Client: The target is a RusA family crossover junction endodeoxyribonuclease from Mycobacteriales: MTYTLTVDIRKPPLTANEMRRAHYRTIAQKKKEAAEPVAWLVRQHQIPMLERVDVTVTWFAPDARRRDSDSLGPYCKAVLDALVAAQVLRDDDSRYVRQTAMRVEIDRTRPRIEIELKEVTE

The starting design is a 66-residue minibinder: QEEIRAVVLTRESVERIAGGNPEVLRLIRDYARRVNPGYSPNYPAFTEAEYDELARRIRALLAAQQ

Here is the predicted structure of the unmutated complex.
């Protein structure tokens, strides 16, 4: 089973650059902005608890600017935390998340973030 | 292997899609309310089919306003 969860936003609400530069209250707000759409996706589509997954987070950026220098790490962590809070994952360690991939692509017509949860079958 | 695809909008994306057109905004909200029994105005969520249908309805509305 594969779930592809799309968040219709033009850029991640939190980047590695922002983690270094922003005030801690701004960082907390941006973590919430990352988590809430995921929580609503899980709820509305009744996504079940998954035993173990491979997670891929892909940002389809609206242009080819220096977004390649930005890190998706903080956003990806906020997504994993949201999936644990929503009980899709029991926890985000290697027992339940086999691997995590972070990708940047370009899509000028439909910039977005895709979160792929692929169940591990072993 | 089965695949499930779903989309969530945010308040920013709803406002961006509406583009200041109040009829498009109403269309988005009314459609979301029909397909989301627990509708949130900040995070309308759709299957990919519902999202494609929404896009079709918006295009039709805009064409009719021309």
């Amino acid at each position: 089973m594969t779930y592809t969860l799309t968040v219709d936003i033009r850029k991640p609400p939190l980047t590695a650059n922002e983690m270094r530069r922003a005030h801690y209250r701004t960082i907390a707000q941006k973590k919430k902005e990352a988590a809430e759409p995921v929580a609503w996706l899980v709820r509305q589509h009744q996504i079940p608890m998954l035993e173990r997954v491979d997670v891929t987070v892909t940002w389809f950026a609206p242009d080819a600017r220096r977004r390649d220098s930005d890190s998706l790490g903080p956003y990806c962590k906020a997504v994993l935390d949201a999936l644990v809070a929503a009980q899709v994952l029991r926890d985000d360690d290697s027992r339940y998340v086999r691997q995590t991939a972070m990708r940047v692509e370009i899509d000028r017509t439909r910039p977005r973030i895709e979160i792929e949860l692929k169940e591990v079958t072993e | 292997q089965e695949e499930i695809r779903a989309v969530v909008l945010t308040r920013e994306s709803v406002e961006r899609i509406a583009g200041g057109n109040p009829e498009v905004l109403r269309l988005i909200r009314d459609y979301a309310r029909r397909v989301n029994p627990g509708y949130s105005p900040n995070y309308p969520a759709f299957t990919e089919a519902e999202y494609d249908e929404l896009a079709r309805r918006i295009r039709a509305l805009l064409a009719a306003q021309q």

Where do they meet?

Consultant: The binder's first strand pairs with the target's N-terminal strand through backbone hydrogen bonds, from target Thr2 to Asp8. A binder loop and second strand lie against the target helix spanning Glu36 to His45. All structures here are computed, and every verdict on binding is a prediction from a modelled interface. Each mutant is built on and compared with the reference, the best design so far.

Client: What happens with V8T and Y39R together? Binder Val8 pairs with the target strand and packs against its Val7, Pro37 and Leu41, while binder Tyr39 only grazes target Gln44.

Consultant: Predicted affinity is far lower, and no reliable binding pose emerges. Threonine may put a hydroxyl into a nonpolar patch, but this mutant cannot separate the two mutations.

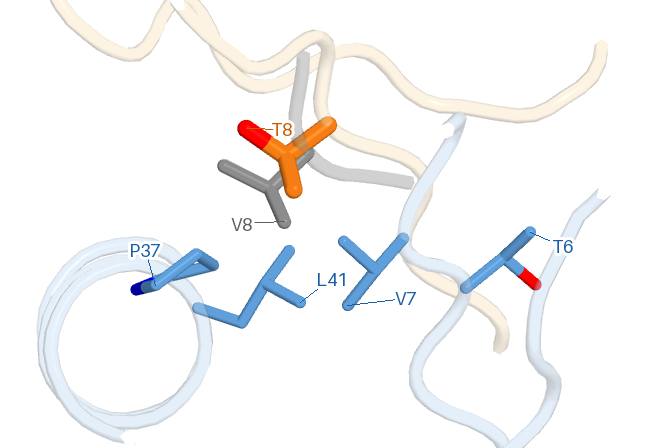
V8T beside target Thr6, Val7, Pro37 and Leu41, with the old side chain gray, the new one orange and the target's residues blue. Here and below, any dashes link polar atoms that lie close in one sampled model; the text goes by what most predictions agree on, which may be fewer bonds.

Client: And Y39R alone, giving up that light touch on target Gln44?

Consultant: It underperforms in silico. The arginine packs against target Trp40 but sits near target Arg43, so charge repulsion is a likely cost. The loss is smaller than with the pair, which suggests V8T did harm of its own.

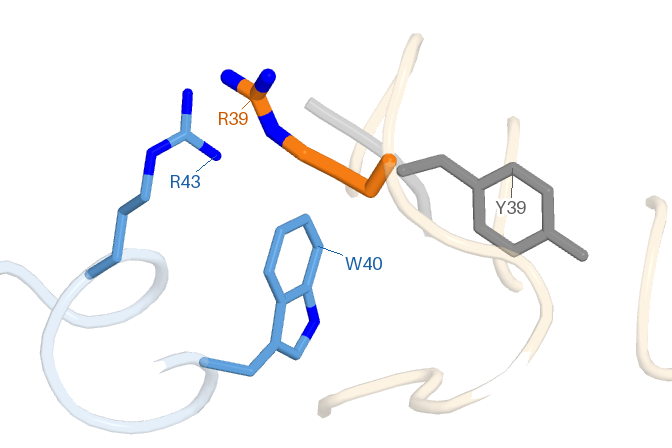
Y39R with target Trp40 and Arg43.

Client: Binder Ser40, in the same loop, rests against target Trp40. What does S40L do?

Consultant: The modelled interface deteriorates. Leucine keeps no steady hold on the target, although binder Arg16 and Tyr43 gain hydrogen bonds to target Asp8 and Trp40, respectively. A small polar residue may suit this loop better than a bulky hydrophobic one.

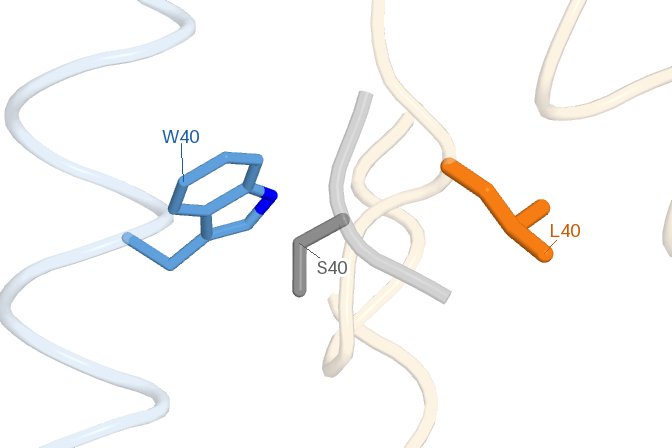
S40L next to target Trp40.

Client: How about S13G with P44M? Binder Ser13, in the first helix, hydrogen-bonds to the backbone of target Asp8, and binder Pro44 has no lasting target contact.

Consultant: This mutant underperforms badly in silico, without a trustworthy pose. Glycine removes the hydroxyl and can loosen a helix, while losing proline can loosen a loop. Either could be responsible.

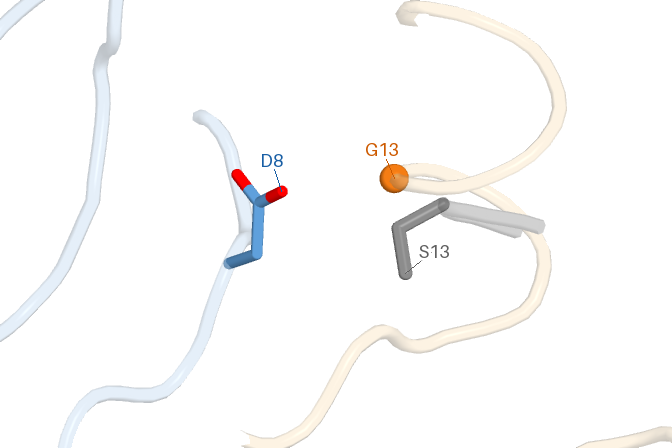
S13G near target Asp8.

Client: Binder Ala6 pairs with target Thr4 and Thr6 through its backbone and touches target His45. What comes of A6T?

Consultant: Predicted affinity falls sharply, and the complex cannot be placed with confidence. Threonine usually suits strands, so the trouble may be local: its hydroxyl, or its branch next to the backbone, could fit poorly here.

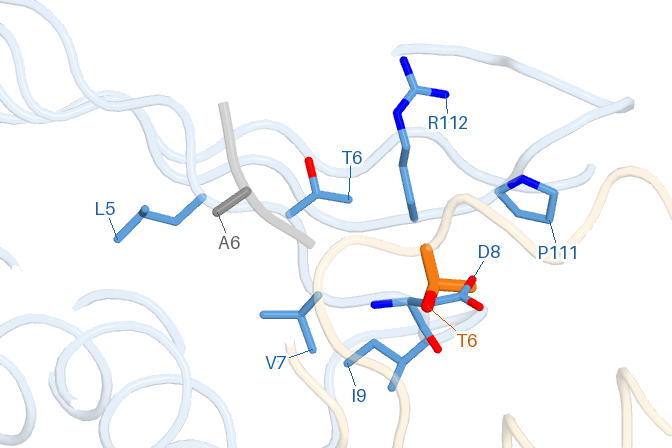
A6T overlaid on the reference pose, with target residues including Leu5, Thr6 and Val7.

Client: What about E3D and V7D? On that same strand, binder Glu3 lies against target Thr2, and binder Val7 against target Thr6.

Consultant: The modelled interface deteriorates severely, leaving no dependable pose. Aspartate is a poor strand former, so two of them might undermine the pairing, though neither can be blamed individually.

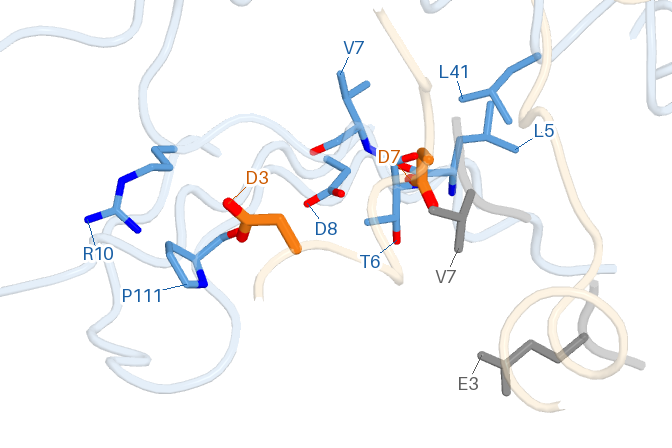
V7D and E3D overlaid on the reference pose, with target residues including Thr6, Val7 and Asp8.

Client: Binder Glu48, in the third helix, just brushes target Arg110. What does reversing its charge with E48K do?

Consultant: Predicted affinity is about the same, so the reference stays. The lysine makes no steady contact with the target, and the position seems too peripheral for charge to matter much.

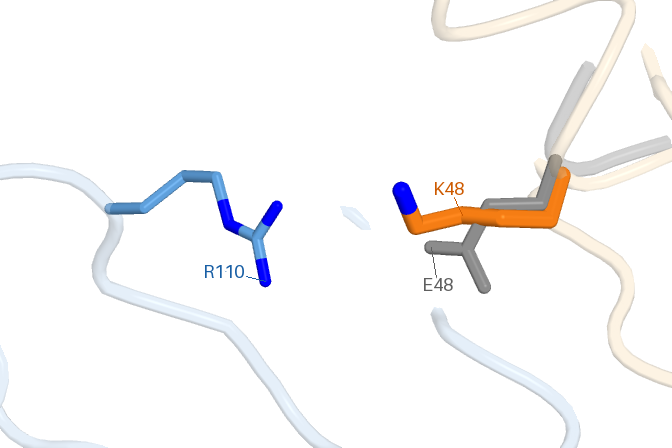
E48K with target Arg110.

Client: What of G38L with Y39F? The backbone of binder Gly38 hydrogen-bonds to target Gln44, which binder Tyr39 lightly touches.

Consultant: The mutant outperforms in silico and becomes the reference, so both mutations carry forward. Leu38 keeps the backbone bond and adds packing against target Trp40 and Arg43, while Phe39 only skims target Trp40 and Gln44. Leucine covering the indole ring and the nonpolar stem of the arginine is a plausible reason, but neither mutation appears alone.

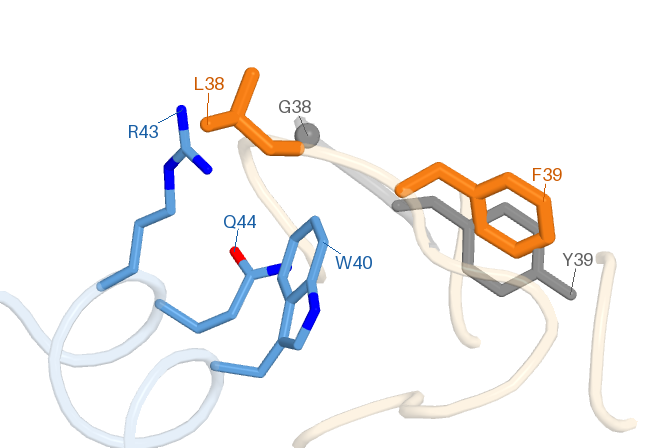
G38L and Y39F with target Trp40, Arg43 and Gln44.

Client: How do I4V and R5Q fare? Binder Ile4 pairs with the target strand and packs on its Met1 and Tyr3. Binder Arg5 lies on target Thr4 and forms a salt bridge with target Glu114.

Consultant: Predicted affinity is much lower, with no convincing pose. Valine offers less hydrophobic surface, and neutral glutamine cannot form a salt bridge. Either loss, or both, could explain it.

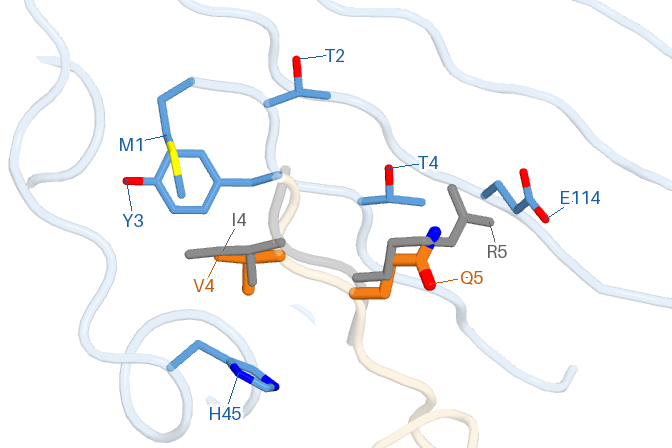
I4V and R5Q with target residues including Met1, Tyr3, Thr4 and Glu114.

Client: And I4A with E12D? That changes binder Ile4 again, along with binder Glu12, which has only glancing contact with target Asp8 and Arg10.

Consultant: Here the modelled interface deteriorates heavily, and no pose is secure. Alanine would give up most of the packing on target Met1 and Tyr3. Both mutants that shrink Ile4 lose, which points toward its bulk, although each carries a second mutation.

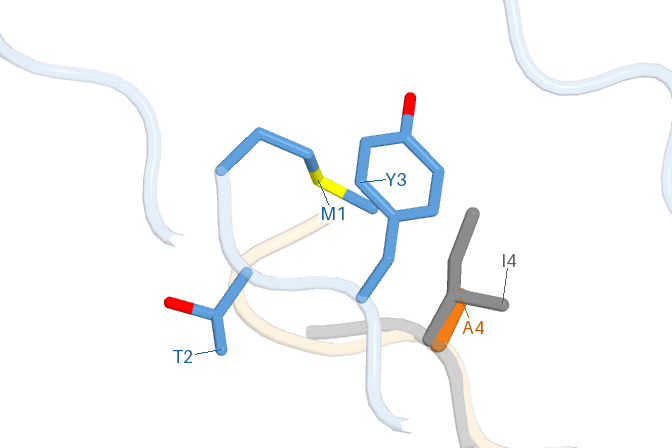
I4A beside target Met1, Thr2 and Tyr3.

Client: What happens with A6E and Y51D? Binder Ala6 sits by target His45, and binder Tyr51, in the third helix, is at the fringe of target Asp8 and Arg110.

Consultant: The pair underperforms by a wide margin in silico, and the binder finds no reliable placement. Glutamate could bury a charge between strand and helix, or losing the tyrosine ring could weaken the binder's own fold.

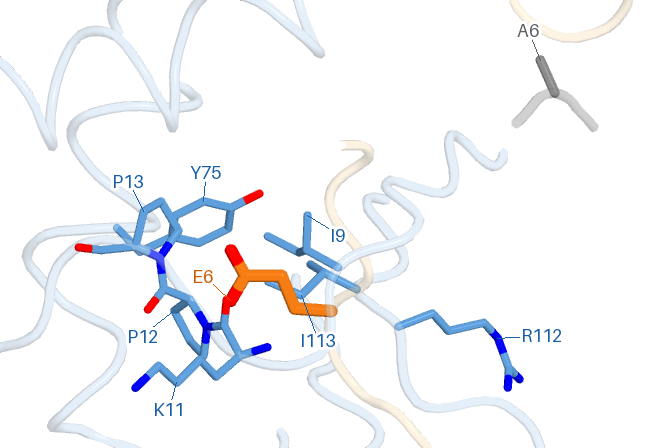
A6E overlaid on the reference pose, with target residues including Ile9, Tyr75 and Arg112.

Client: How about R5L and S40W, replacing the binder arginine that bridges to target Glu114 and the binder serine that touches target Trp40?

Consultant: Predicted affinity drops steeply, with no credible pose. Leucine cannot keep the salt bridge, and tryptophan puts bulk where leucine already did poorly. Both may contribute.

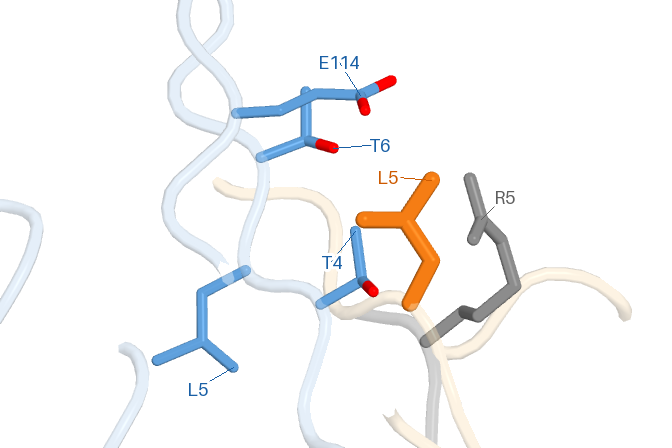
R5L overlaid on the reference pose, with target Thr4, Leu5, Thr6 and Glu114.

Client: What does A6F do? Binder Ala6 still has its backbone pairing and its contact with target His45.

Consultant: The modelled interface improves, and this mutant becomes the reference. Phe6 keeps the pairing and packs against target Leu41, His45 and Ile47. Elsewhere, binder Thr10 reaches target Pro37, and binder Asn36 and Tyr43 gain hydrogen bonds with target Gln44, while binder Leu38 loses its own. The ring probably fills a hydrophobic hollow that alanine left open. That would fit the threonine and glutamate mutants too: there is room here, but apparently for a nonpolar side chain.

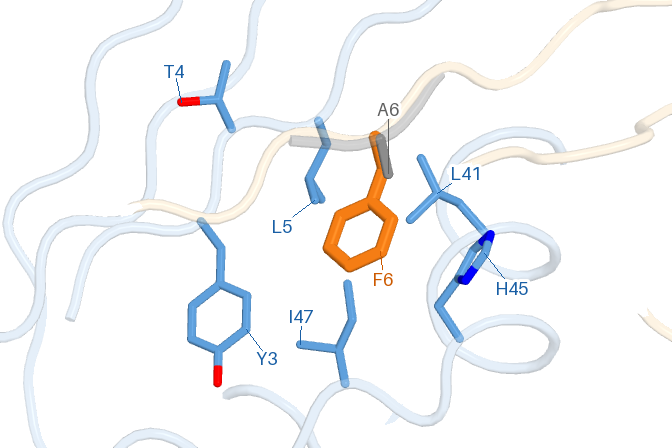
A6F with target residues including Leu41, His45 and Ile47.

Client: What about V7L with V8R? Binder Val7 now only grazes target Thr6, Leu41 and Arg110, and binder Val8 sits against target Val7, Pro37 and Leu41.

Consultant: This mutant underperforms drastically in silico and yields no firm pose. A long, charged arginine in that nonpolar patch is the likelier cause, though V7L may share the blame.

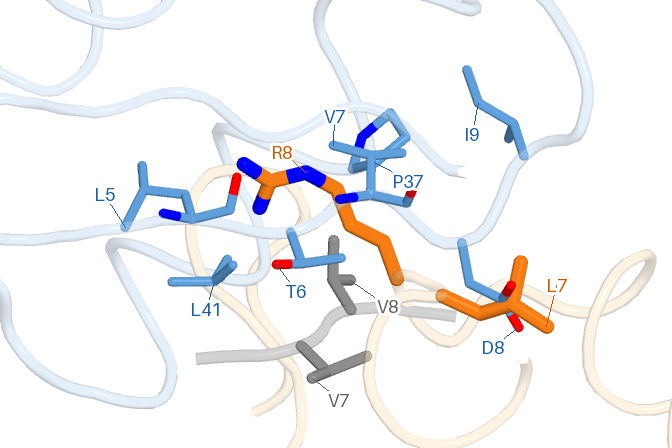
V8R and V7L overlaid on the reference pose, with target residues including Val7, Pro37 and Leu41.

Client: And V8A alone, at that same patch?

Consultant: Predicted affinity is lower. Ala8 keeps the backbone bonds and still touches target Pro37 and Leu41, but no longer target Val7, and binder Ala45 loses its packing on target Gln44. Alanine seems to underfill the space, so valine's size and nonpolar character both appear useful.

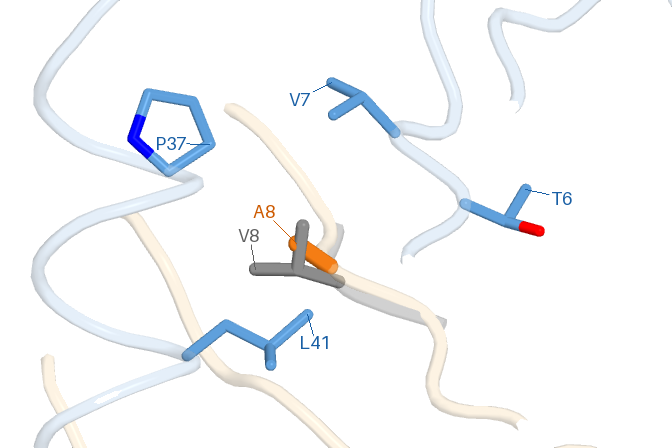
V8A with target Thr6, Val7, Pro37 and Leu41.

Client: Binder Tyr43 packs on target Glu36, Pro37 and Trp40, and hydrogen-bonds to target Glu36 and Gln44. What comes of Y43D?

Consultant: The modelled interface deteriorates greatly, and the pose becomes unreliable. Aspartate removes the ring and brings a negative charge toward target Glu36, so lost packing and repulsion are both plausible.

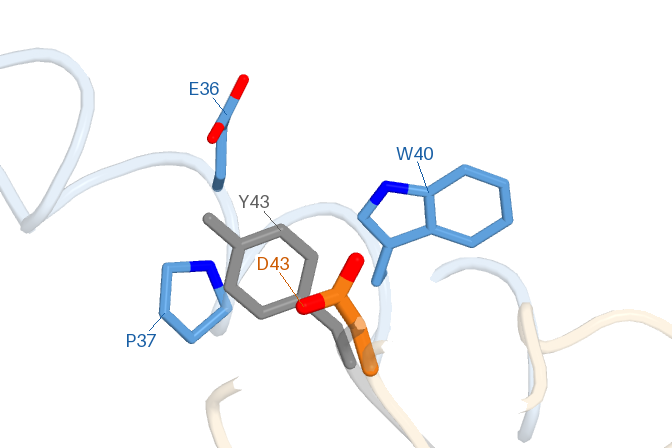
Y43D overlaid on the reference pose, with target Glu36, Pro37 and Trp40.

Client: What about E3L, where binder Glu3 lies against target Thr2?

Consultant: It underperforms in silico. Leu3 still packs on target Thr2, and binder Phe6 gains contact with target Tyr3, but binder Arg5 loses both its packing on target Thr4 and its salt bridge to target Glu114. Glu3 may help position that arginine, two residues along on the same face of the strand.

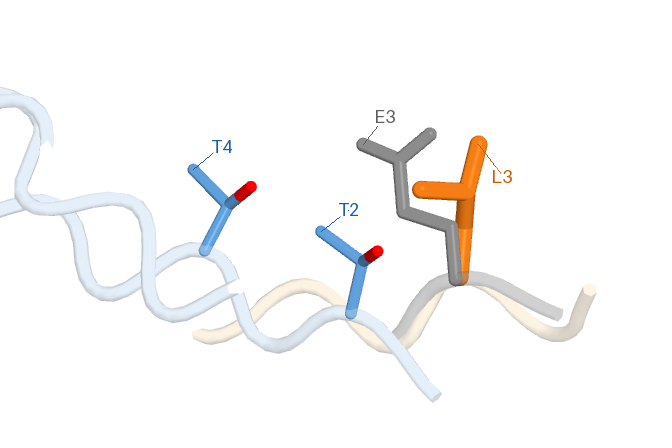
E3L with target Thr2 and Thr4.

Client: Which design is best overall?

Consultant: The one carrying A6F, G38L and Y39F, with a confidently modelled interface and far higher predicted affinity than the start: QEEIRFVVLTRESVERIAGGNPEVLRLIRDYARRVNPLFSPNYPAFTEAEYDELARRIRALLAAQQ

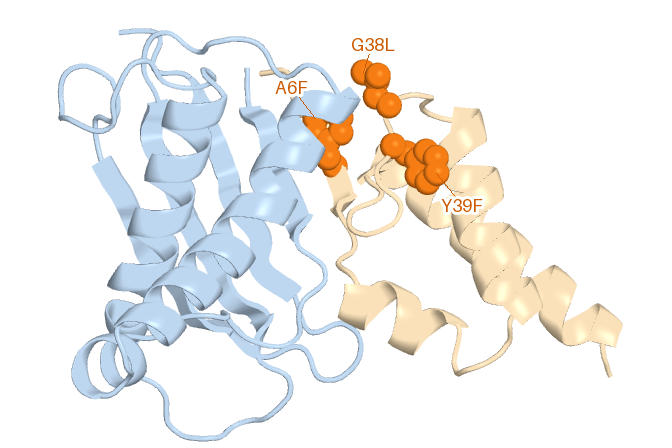
The whole final complex, with the target pale blue, the binder pale orange and side chains that differ from the start as orange spheres.

Client: So what does this target want from a binder?

Consultant: The predictions favor a strand paired with the target's N-terminal strand, with nonpolar side chains along one face. On the binder, that means Ile4 against target Met1 and Tyr3, an aromatic Phe6 against target Leu41, His45 and Ile47, and Val8 against target Val7, Pro37 and Leu41. On the other face, they favor keeping binder Glu3 and Arg5, with the arginine bridging to target Glu114.

Along the target helix, they favor binder Tyr43 over target Glu36, Pro37 and Trp40, and a small binder Ser40. Binder Leu38 and Phe39 help as a pair, though neither holds a steady contact in the final model. Binder position 48 tolerates either charge.

The predictions disfavor polar or charged residues at binder positions 6 and 8, shrinking position 8, bulk at 40, arginine at 39 and aspartate at 43. Shrinking position 4 and putting aspartates in the first strand also look unfavorable, though that evidence comes only from paired mutations.